# Tuning an antibody Fv against an ArnR1-like protein

The target is a bacterial ArnR1-like winged helix-turn-helix domain-containing protein.

Target sequence: MACINNDGTLTESARRLLGKLTVPTAPEELSKRIGQPVFRVRSSLREMEAAGLVQASEGKFLMTEAGKKLTAESSRVYE

Starting Fv, with VH and VL each numbered sequentially: VH: EVQLVQSGAEVKKPGESLKISCKGSGYTSGTPLFGWVRQMPGKGLEWMGIINTVISLIRYSPSFQGQVTISADKSISTAYLQWSSLKASDTAMYYCARTVVVEGSAALDIWGQGTMVTVSS VL: DIQMTQSPSTLSASVGDRVTITCRASQSISNYLAWYQQRPGKAPKLLIYKASTLQSGVPSRFSGSGSGTEFTLTISSLQPDDFATYYCQHTNSNSLPKTFGQGTKVEIK

Modelled complex:
């Protein structure tokens, strides 16, 4: 599952997943929260890590500053 | 009032290089998703491409791939559009615009004032 | 590439008229459609995004409808400031280029 759309914008699924990563969170916990199979969650996290949007430590994932900036950008129209 | 300010009008000859700019200001939380749009004299709008300055990613319309270079300097909130060798057919108004995403829809919500580029011998 | 075709290309109307502009996509774009207004000598201005959502600060006489391949911009009662050219654009982040329609010029009758 791609985390970046063809136009370089954040996918809706990636944006929602990033919103759950304000604290270090394990893939198994994310799987339960978003109702997706763990293998799909791990695939998405790997893609976001490669894009620099999350970072991994001891099996848990946390949104980076880059991830925060893209998530904030997605909500600007409503302000 | 205008939150994207573009560089001034340019009069050039074919074969010359050019780099025009678009600076964002008055902003609190943004990463700029800068889009570029061409409008040839008397014609409609053409989407040229976008830069995501957060992940340093650039996407071009196929019609403009290899014809222009999009770039940015994040430290001064500025996007650039650049030609290495201008043609008369590059004569147009060039707009920058902020791209915002709402539920998978990426619209251009704030526009610069435009930079007129005239290329003639 | 997705082609966006607007109709009519030019439209003559009087203040107070109800004006309708159509935009047709060559393939389904769901509701990923924006409308822009460009007054003579000015930069374009976003009016509507997601086919029917009014941008902040845009007068309520503007409305948008449609999904799939056919979309409509309506001005319920044309005002002097509304004489301008209107453009649709598909905005699906996974479909490039994000092509504009050719424009519809609304002129004074």
């Amino acid at each position: 599952m791609a985390c970046i759309n063809n136009d370089g914008t954040l996918t809706e699924s990636a944006r929602r997943l990033l919103g759950k990563l304000t604290v270090p969170t394990a893939p198994e916990e994310l799987s339960k929260r978003i109702g997706q199979p763990v293998f799909r969650v791990r695939s998405s996290l790997r893609e976001m890590e490669a894009a620099g949007l999350v970072q991994a430590s001891e099996g848990k994932f946390l949104m980076t500053e880059a991830g925060k900036k893209l998530t904030a950008e997605s909500s600007r129209v409503y302000e | 009032e205008v939150q994207l300010v573009q560089s001034g009008a340019e009069v050039k000859k074919p074969g010359e290089s050019l780099k025009i700019s678009c600076k964002g200001s008055g902003y609190t939380s943004g990463t700029p998703l800068f889009g570029w749009v061409r409008q040839m004299p008397g014609k409609g709008l053409e989407w040229m491409g976008i830069i995501n300055t957060v992940i340093s990613l650039i996407r071009y319309s196929p019609s403009f791939q290899g014809q222009v270079t999009i770039s940015a300097d994040k430290s001064i909130s500025t996007a650039y559009l650049q030609w290495s060798s201008l043609k008369a057919s590059d004569t147009a108004m060039y707009y920058c615009a902020r791209t915002v995403v709402v539920e998978g829809s990426a619209a251009l919500d704030i526009w610069g004032q435009g930079t007129m580029v005239t290329v003639s011998s | 590439d997705i082609q966006m075709t607007q109709s009519p290309s030019t439209l003559s109307a009087s203040v107070g008229d109800r004006v309708t502009i159509t935009c047709r996509a060559s393939q389904s774009i769901s509701n990923y459609l924006a409308w822009y207004q460009q007054r003579p000598g000015k930069a374009p201005k976003l009016l509507i995004y997601k086919a029917s959502t009014l941008q902040s600060g845009v007068p309520s006489r503007f409305s948008g409808s449609g999904s799939g391949t056919e979309f409509t911009l309506t001005i319920s009662s044309l005002q002097p400031d509304d004489f301008a050219t209107y453009y649709c654009q598909h905005t699906n982040s996974n479909s490039l280029p994000k092509t504009f329609g050719q424009g519809t010029k609304v002129e004074i009758k």

All structures and binding effects here are computed predictions, not laboratory measurements.

## VH I55L

VH I55, in CDR-H2, rests against target I4. Could I55L weaken the interaction?

Unlikely; it is predicted to strengthen it. Leucine keeps target I4 and also reaches L53 and L70, so branching farther from the backbone probably suits this hydrophobic patch. The mutant becomes the incumbent, the best design so far and the base for further substitutions.

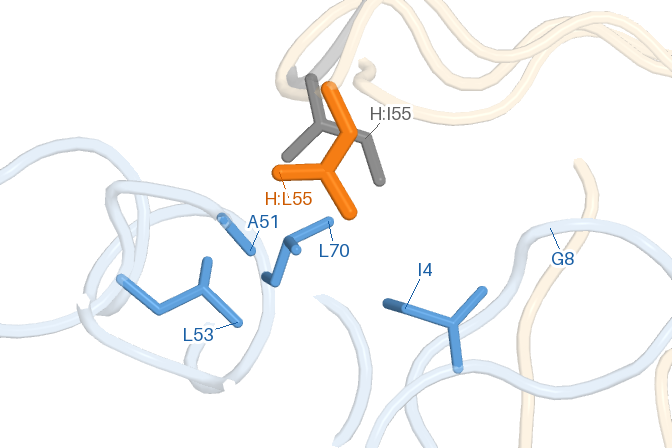
VH I55L near target I4, L53 and L70, with the old side chain gray, the new one orange and target residues blue. Throughout, dashed lines are the polar contacts of just the one model drawn; the discussion ignores those that don't recur across predictions.

## VH N52L + E103I

VH N52 hydrogen-bonds to the backbone of target G8, and the backbone of VH E103 bonds to target E12. Would N52L + E103I help or hurt?

Hurt, the prediction says. VH L52 touches target G8 and L70 but cannot make asparagine's bond, while VH I103 only grazes target E12. Lost hydrogen bonding is a plausible cause, though neither substitution is isolated.

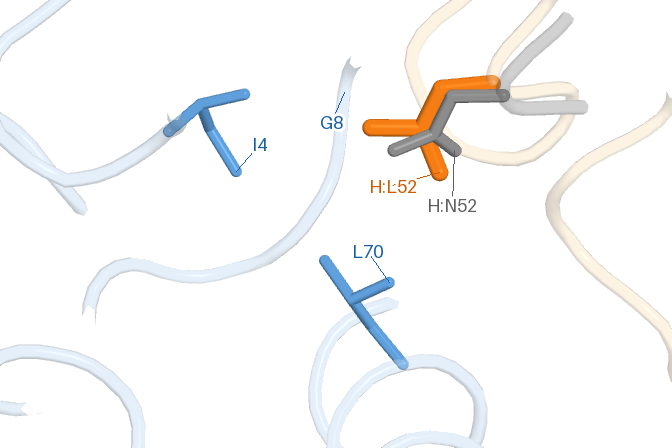
VH N52L beside target I4, G8 and L70.

## VL K98R

VL K98, in CDR-L3, forms a salt bridge with target D7. Would K98R leave the Fv binding any differently from the incumbent?

Yes, more weakly in the model. The bridge survives, but VH I50 loses target D7 and VL S93 loses its backbone bond to target N6. Arginine's larger head may crowd these neighbors.

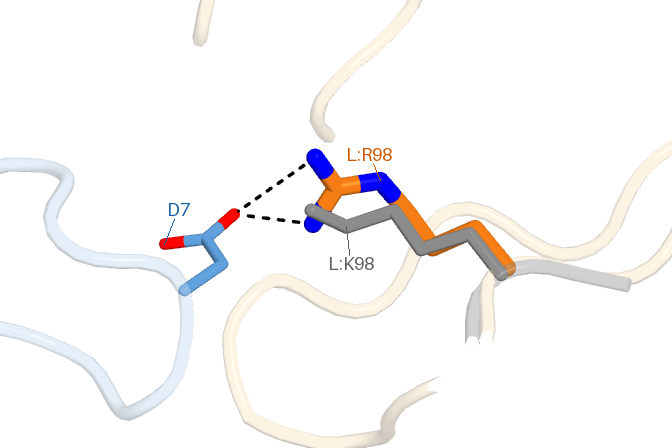
VL K98R beside target D7.

## VH R59W

VH R59, in CDR-H2, bonds to the backbone of target N6 and lies against N6 and D7. Can you tell whether R59W improves or worsens binding?

It greatly worsens predicted binding. No reliable pose emerges, so contacts offer no explanation. A bulky, uncharged ring may be ill suited to this polar, acidic loop.

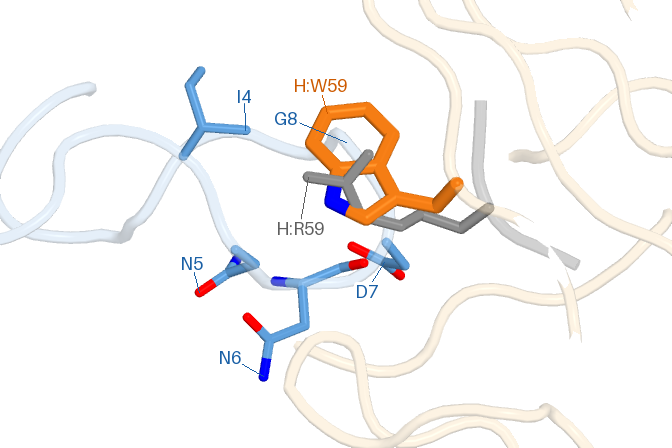
VH R59W beside target residues I4 through G8.

## VH V101R

VH V101, in CDR-H3, touches target T9, and its backbone bonds to target S74. With V101R, would the complex be more or less stable?

About equally stable, as modelled. Arginine gains a salt bridge to target E12 and a bond to the L10 backbone, but loses the S74 bond and approaches positive R15. These effects may cancel, and valine stays.

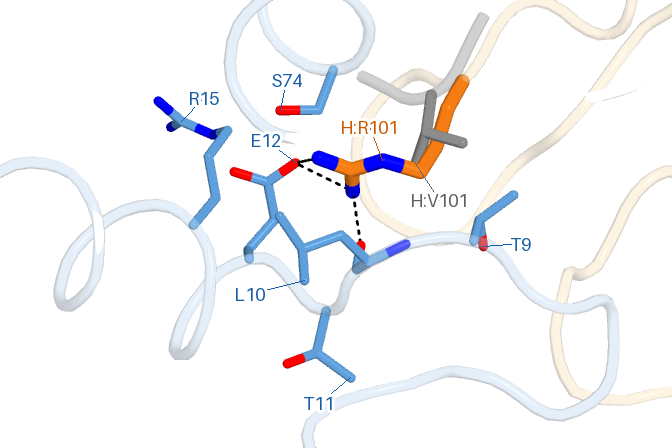
VH V101R among target T9, L10, E12, R15 and S74.

## VH E103Y

VH E103, in CDR-H3, bonds to target E12 through its backbone. Could E103Y weaken the interaction?

Unlikely; predicted binding stays similar. Tyrosine lies against target E12 without that bond, suggesting that this position is tolerant. The incumbent stands.

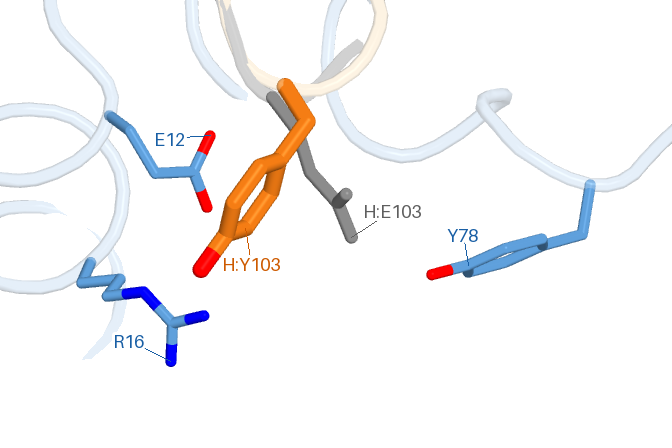
VH E103Y near target E12, R16 and Y78.

## VL S93G

VL S93, in CDR-L3, touches target N5, hydrogen-bonds to D7 and T9, and pairs its backbone with those of N6 and D7. Would S93G help or hurt?

Neither, really, by the prediction. Glycine keeps only the backbone bond to target D7, so serine's other contacts seem to add little overall. Serine is retained.

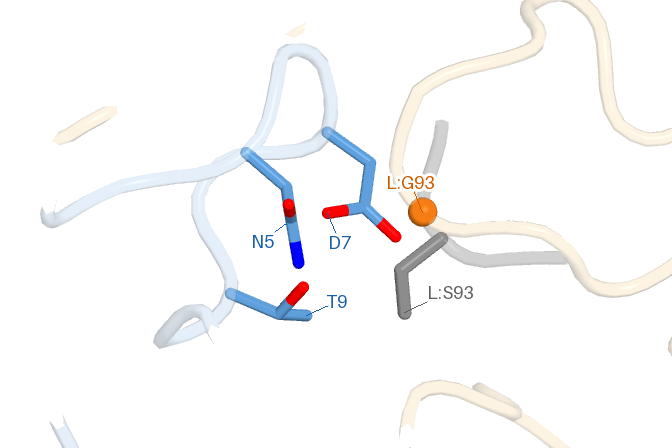
VL S93G beside target N5, D7 and T9.

## VH L57I + A106S

VH L57, in CDR-H2, brushes target I4 and G8, while VH A106, in CDR-H3, skims target D7. Would L57I + A106S make the Fv bind any differently?

Yes, it is expected to bind more strongly. Isoleucine settles against target G8, and serine's hydroxyl bonds to D7. Either could supply the gain, which comes despite a lost salt bridge between VH R98 and target E73. Both enter the incumbent.

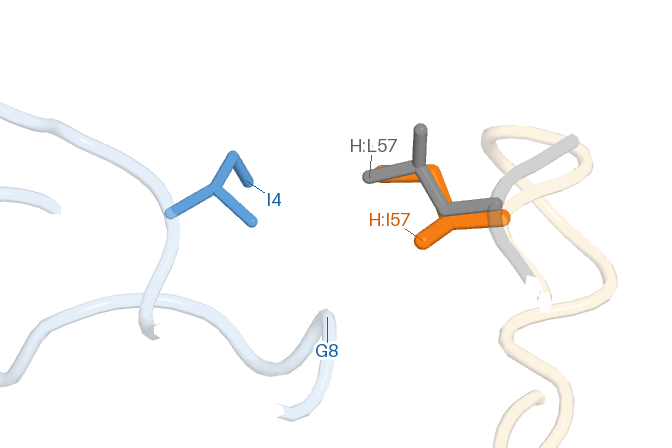
VH L57I beside target I4 and G8.

## VH E103D

In the new incumbent, VH E103 makes only glancing contact with target E12. Does E103D improve or worsen binding?

Neither; the prediction looks neutral. Aspartate sits near the like charge of target E12, while the bridge from VH R98 to target E73 returns, perhaps compensating. Glutamate stays.

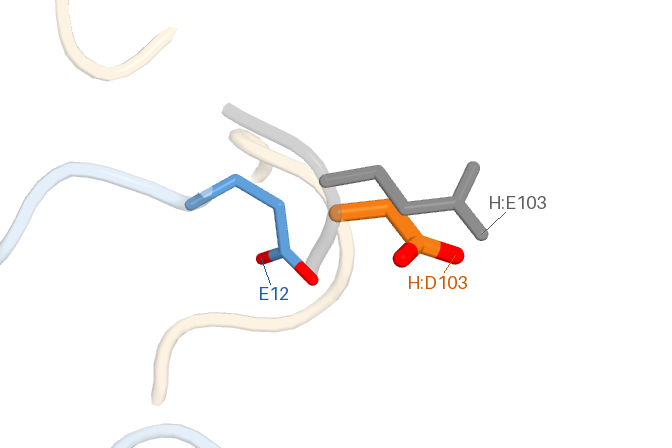
VH E103D beside target E12.

## VH G30D

VH G30, in CDR-H1, has no consistent contact with the target. If G30D went in, would the complex be more or less stable?

Its computed stability is about the same. Aspartate just reaches target K69 without forming a salt bridge, probably too loose an encounter to matter. It is not kept.

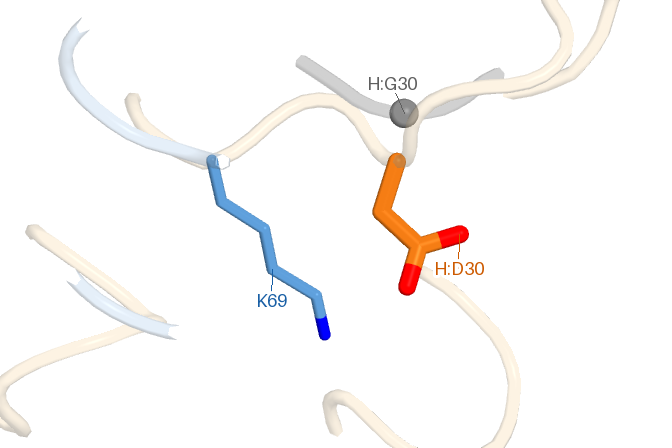
VH G30D near target K69.

## VL N94Y + L96H

In CDR-L3, VL N94 hydrogen-bonds with target N5 and N6, and VL L96 leans on target D7. Could N94Y + L96H weaken the interaction?

Yes, the model has it weakening sharply. Tyrosine still touches target N5 and keeps a backbone bond to N6, but asparagine's side-chain bonds vanish. Histidine loses target D7 and scarcely meets N6. The rings probably disrupt a close fit, though their shares of the loss are unknown.

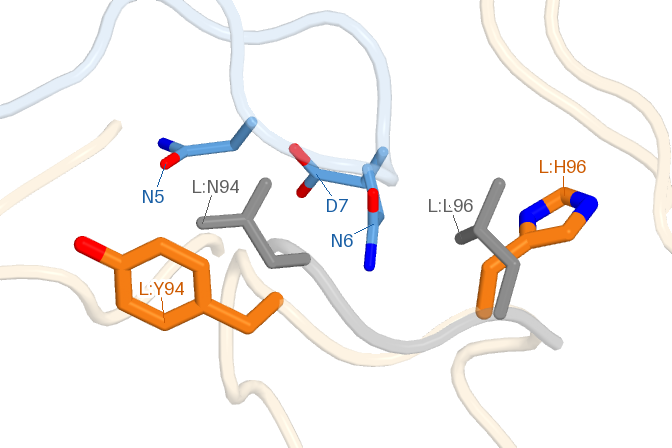
VL N94Y + L96H beside target N5, N6 and D7.

## VH R59H

VH R59 still bonds to the backbone of target N6 and touches D7. Would R59H help or hurt?

It is predicted to hurt. Histidine preserves both contacts, so they do not explain the loss. Taken with tryptophan, this suggests that arginine's flexibility or positive charge matters near target D7.

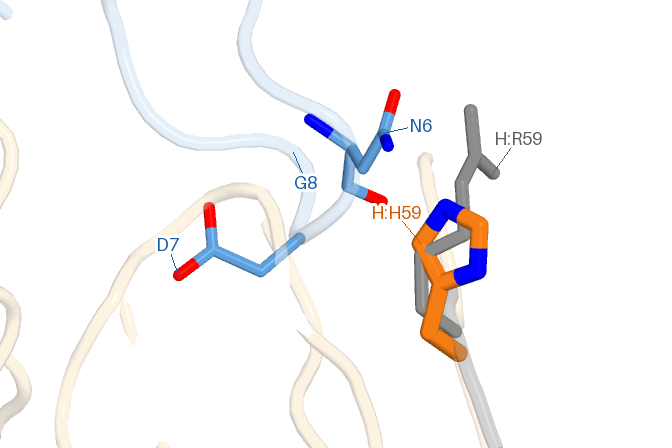
VH R59H beside target N6, D7 and G8.

## VH Y27M

VH Y27, in CDR-H1, makes no lasting target contact. Would Y27M leave the Fv binding any differently?

No, predicted binding is essentially unchanged. Methionine finds no stable partner either, so the position seems peripheral. Tyrosine remains.

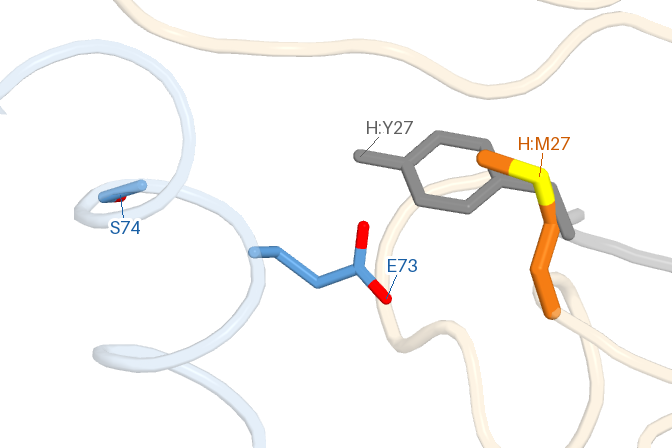
VH Y27M with target E73 and S74.

## VH S106D + VL K98E

VH S106 hydrogen-bonds to target D7, and VL K98 forms a salt bridge with it. Can you tell whether S106D + K98E improves or worsens binding?

It severely worsens modelled binding, leaving no dependable pose. Replacing both partners of target D7 with acids probably turns attraction into repulsion, although the effects cannot be separated.

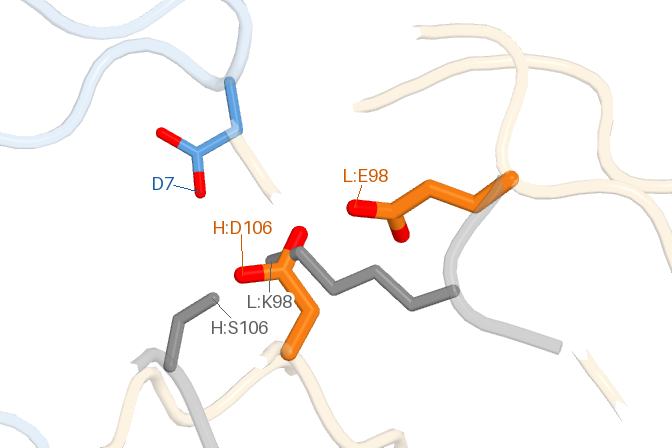
VH S106D + VL K98E around target D7.

## VH L55I + VL L96V

VH L55 nestles against target I4, L53 and L70, while VL L96 touches target D7. With L55I + L96V, would the complex be more or less stable?

Less stable, according to the model. Isoleucine reaches target A51 but gives up L70, consistent with leucine's earlier advantage. Valine keeps target D7, yet VH I50 loses it, so both substitutions may contribute.

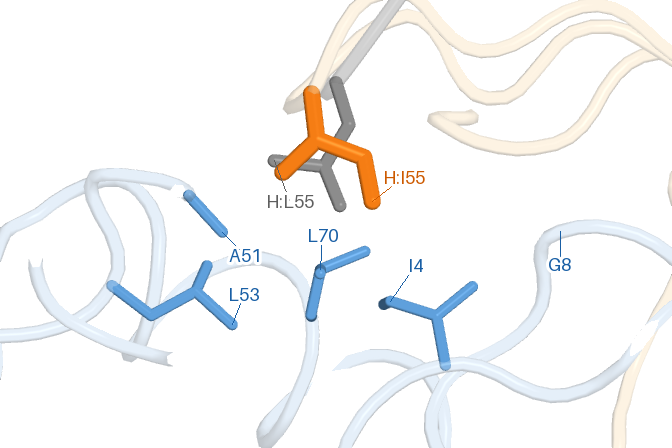
VH L55I among target I4, A51, L53 and L70.

## VH G104D

VH G104, in CDR-H3, lightly brushes target E12. Could G104D weaken the interaction?

Unlikely; the prediction is that it strengthens it. Aspartate hydrogen-bonds to target N5 and to the backbone of E12. These bonds, unavailable without a side chain, apparently outweigh any repulsion from E12. This mutant becomes the incumbent.

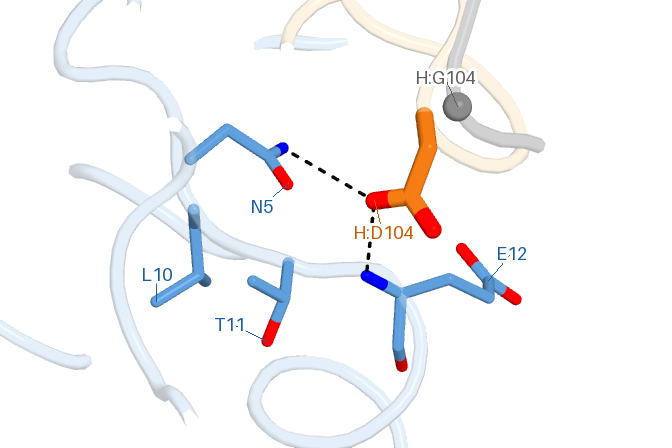
VH G104D among target N5, L10, T11 and E12.

## VH E103L + VL S93P

VH E103 now lies against target E12, and VL S93 bonds with target N6, D7 and T9. Would E103L + S93P help or hurt?

The model says hurt. Leucine loses steady target contact, proline keeps only target N5 and the backbone bond to D7, and VH D104 loses its hydrogen bonds. Since both positions tolerated other substitutions, disturbing VH D104 may be the real cost, but either change could cause that.

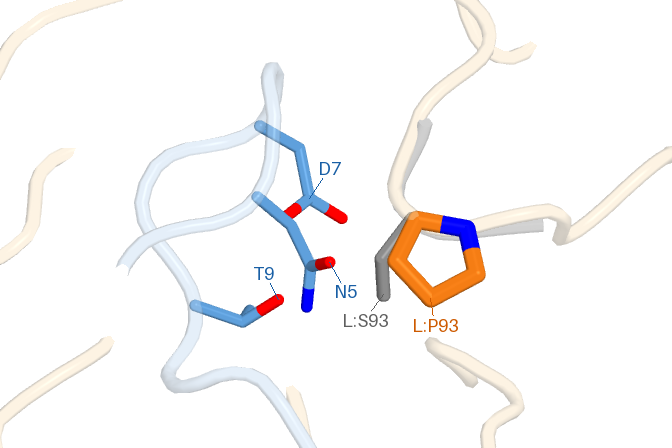
VL S93P beside target N5, D7 and T9.

## What this target wants

The best design carries VH I55L + L57I + A106S + G104D. It is predicted to bind far better than the starting Fv, with moderate confidence in the modelled interface.

Final sequence: VH: EVQLVQSGAEVKKPGESLKISCKGSGYTSGTPLFGWVRQMPGKGLEWMGIINTVLSIIRYSPSFQGQVTISADKSISTAYLQWSSLKASDTAMYYCARTVVVEDSSALDIWGQGTMVTVSS VL: DIQMTQSPSTLSASVGDRVTITCRASQSISNYLAWYQQRPGKAPKLLIYKASTLQSGVPSRFSGSGSGTEFTLTISSLQPDDFATYYCQHTNSNSLPKTFGQGTKVEIK

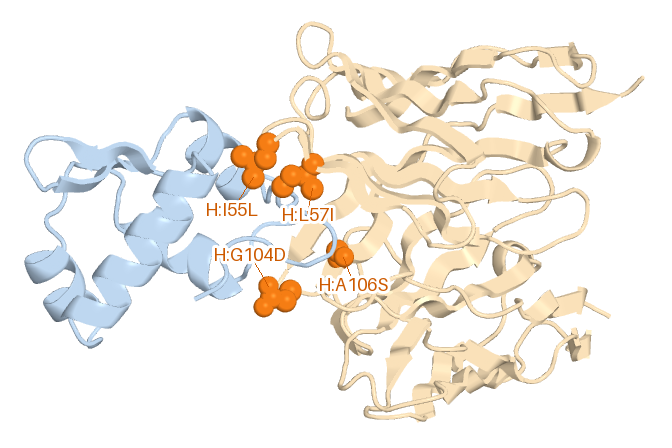
The final complex, with the target pale blue, the Fv pale orange and side chains that differ from the start as orange spheres.

The predictions favor a close, largely polar fit around target N5 to T9. Target D7 is central, with lysine at VL 98 for the salt bridge, serine at VH 106 for a hydrogen bond and arginine at VH 59 alongside. Asparagines at VL 94 and VH 52 bond to the same loop, and VL L96 and VH I57 lie against it, though these four and VH S106 were changed only in pairs.

Beyond that loop, the predictions favor leucine at VH 55 for the hydrophobic patch of target I4, L53 and L70, and aspartate at VH 104 to link target N5 with the E12 backbone. The single substitutions tried at VH 27, 30, 101 and 103 and VL 93 make little predicted difference.

The models disfavor acids crowding target D7, rings at VH 59 or together at VL 94 and 96, and even arginine in place of VL K98.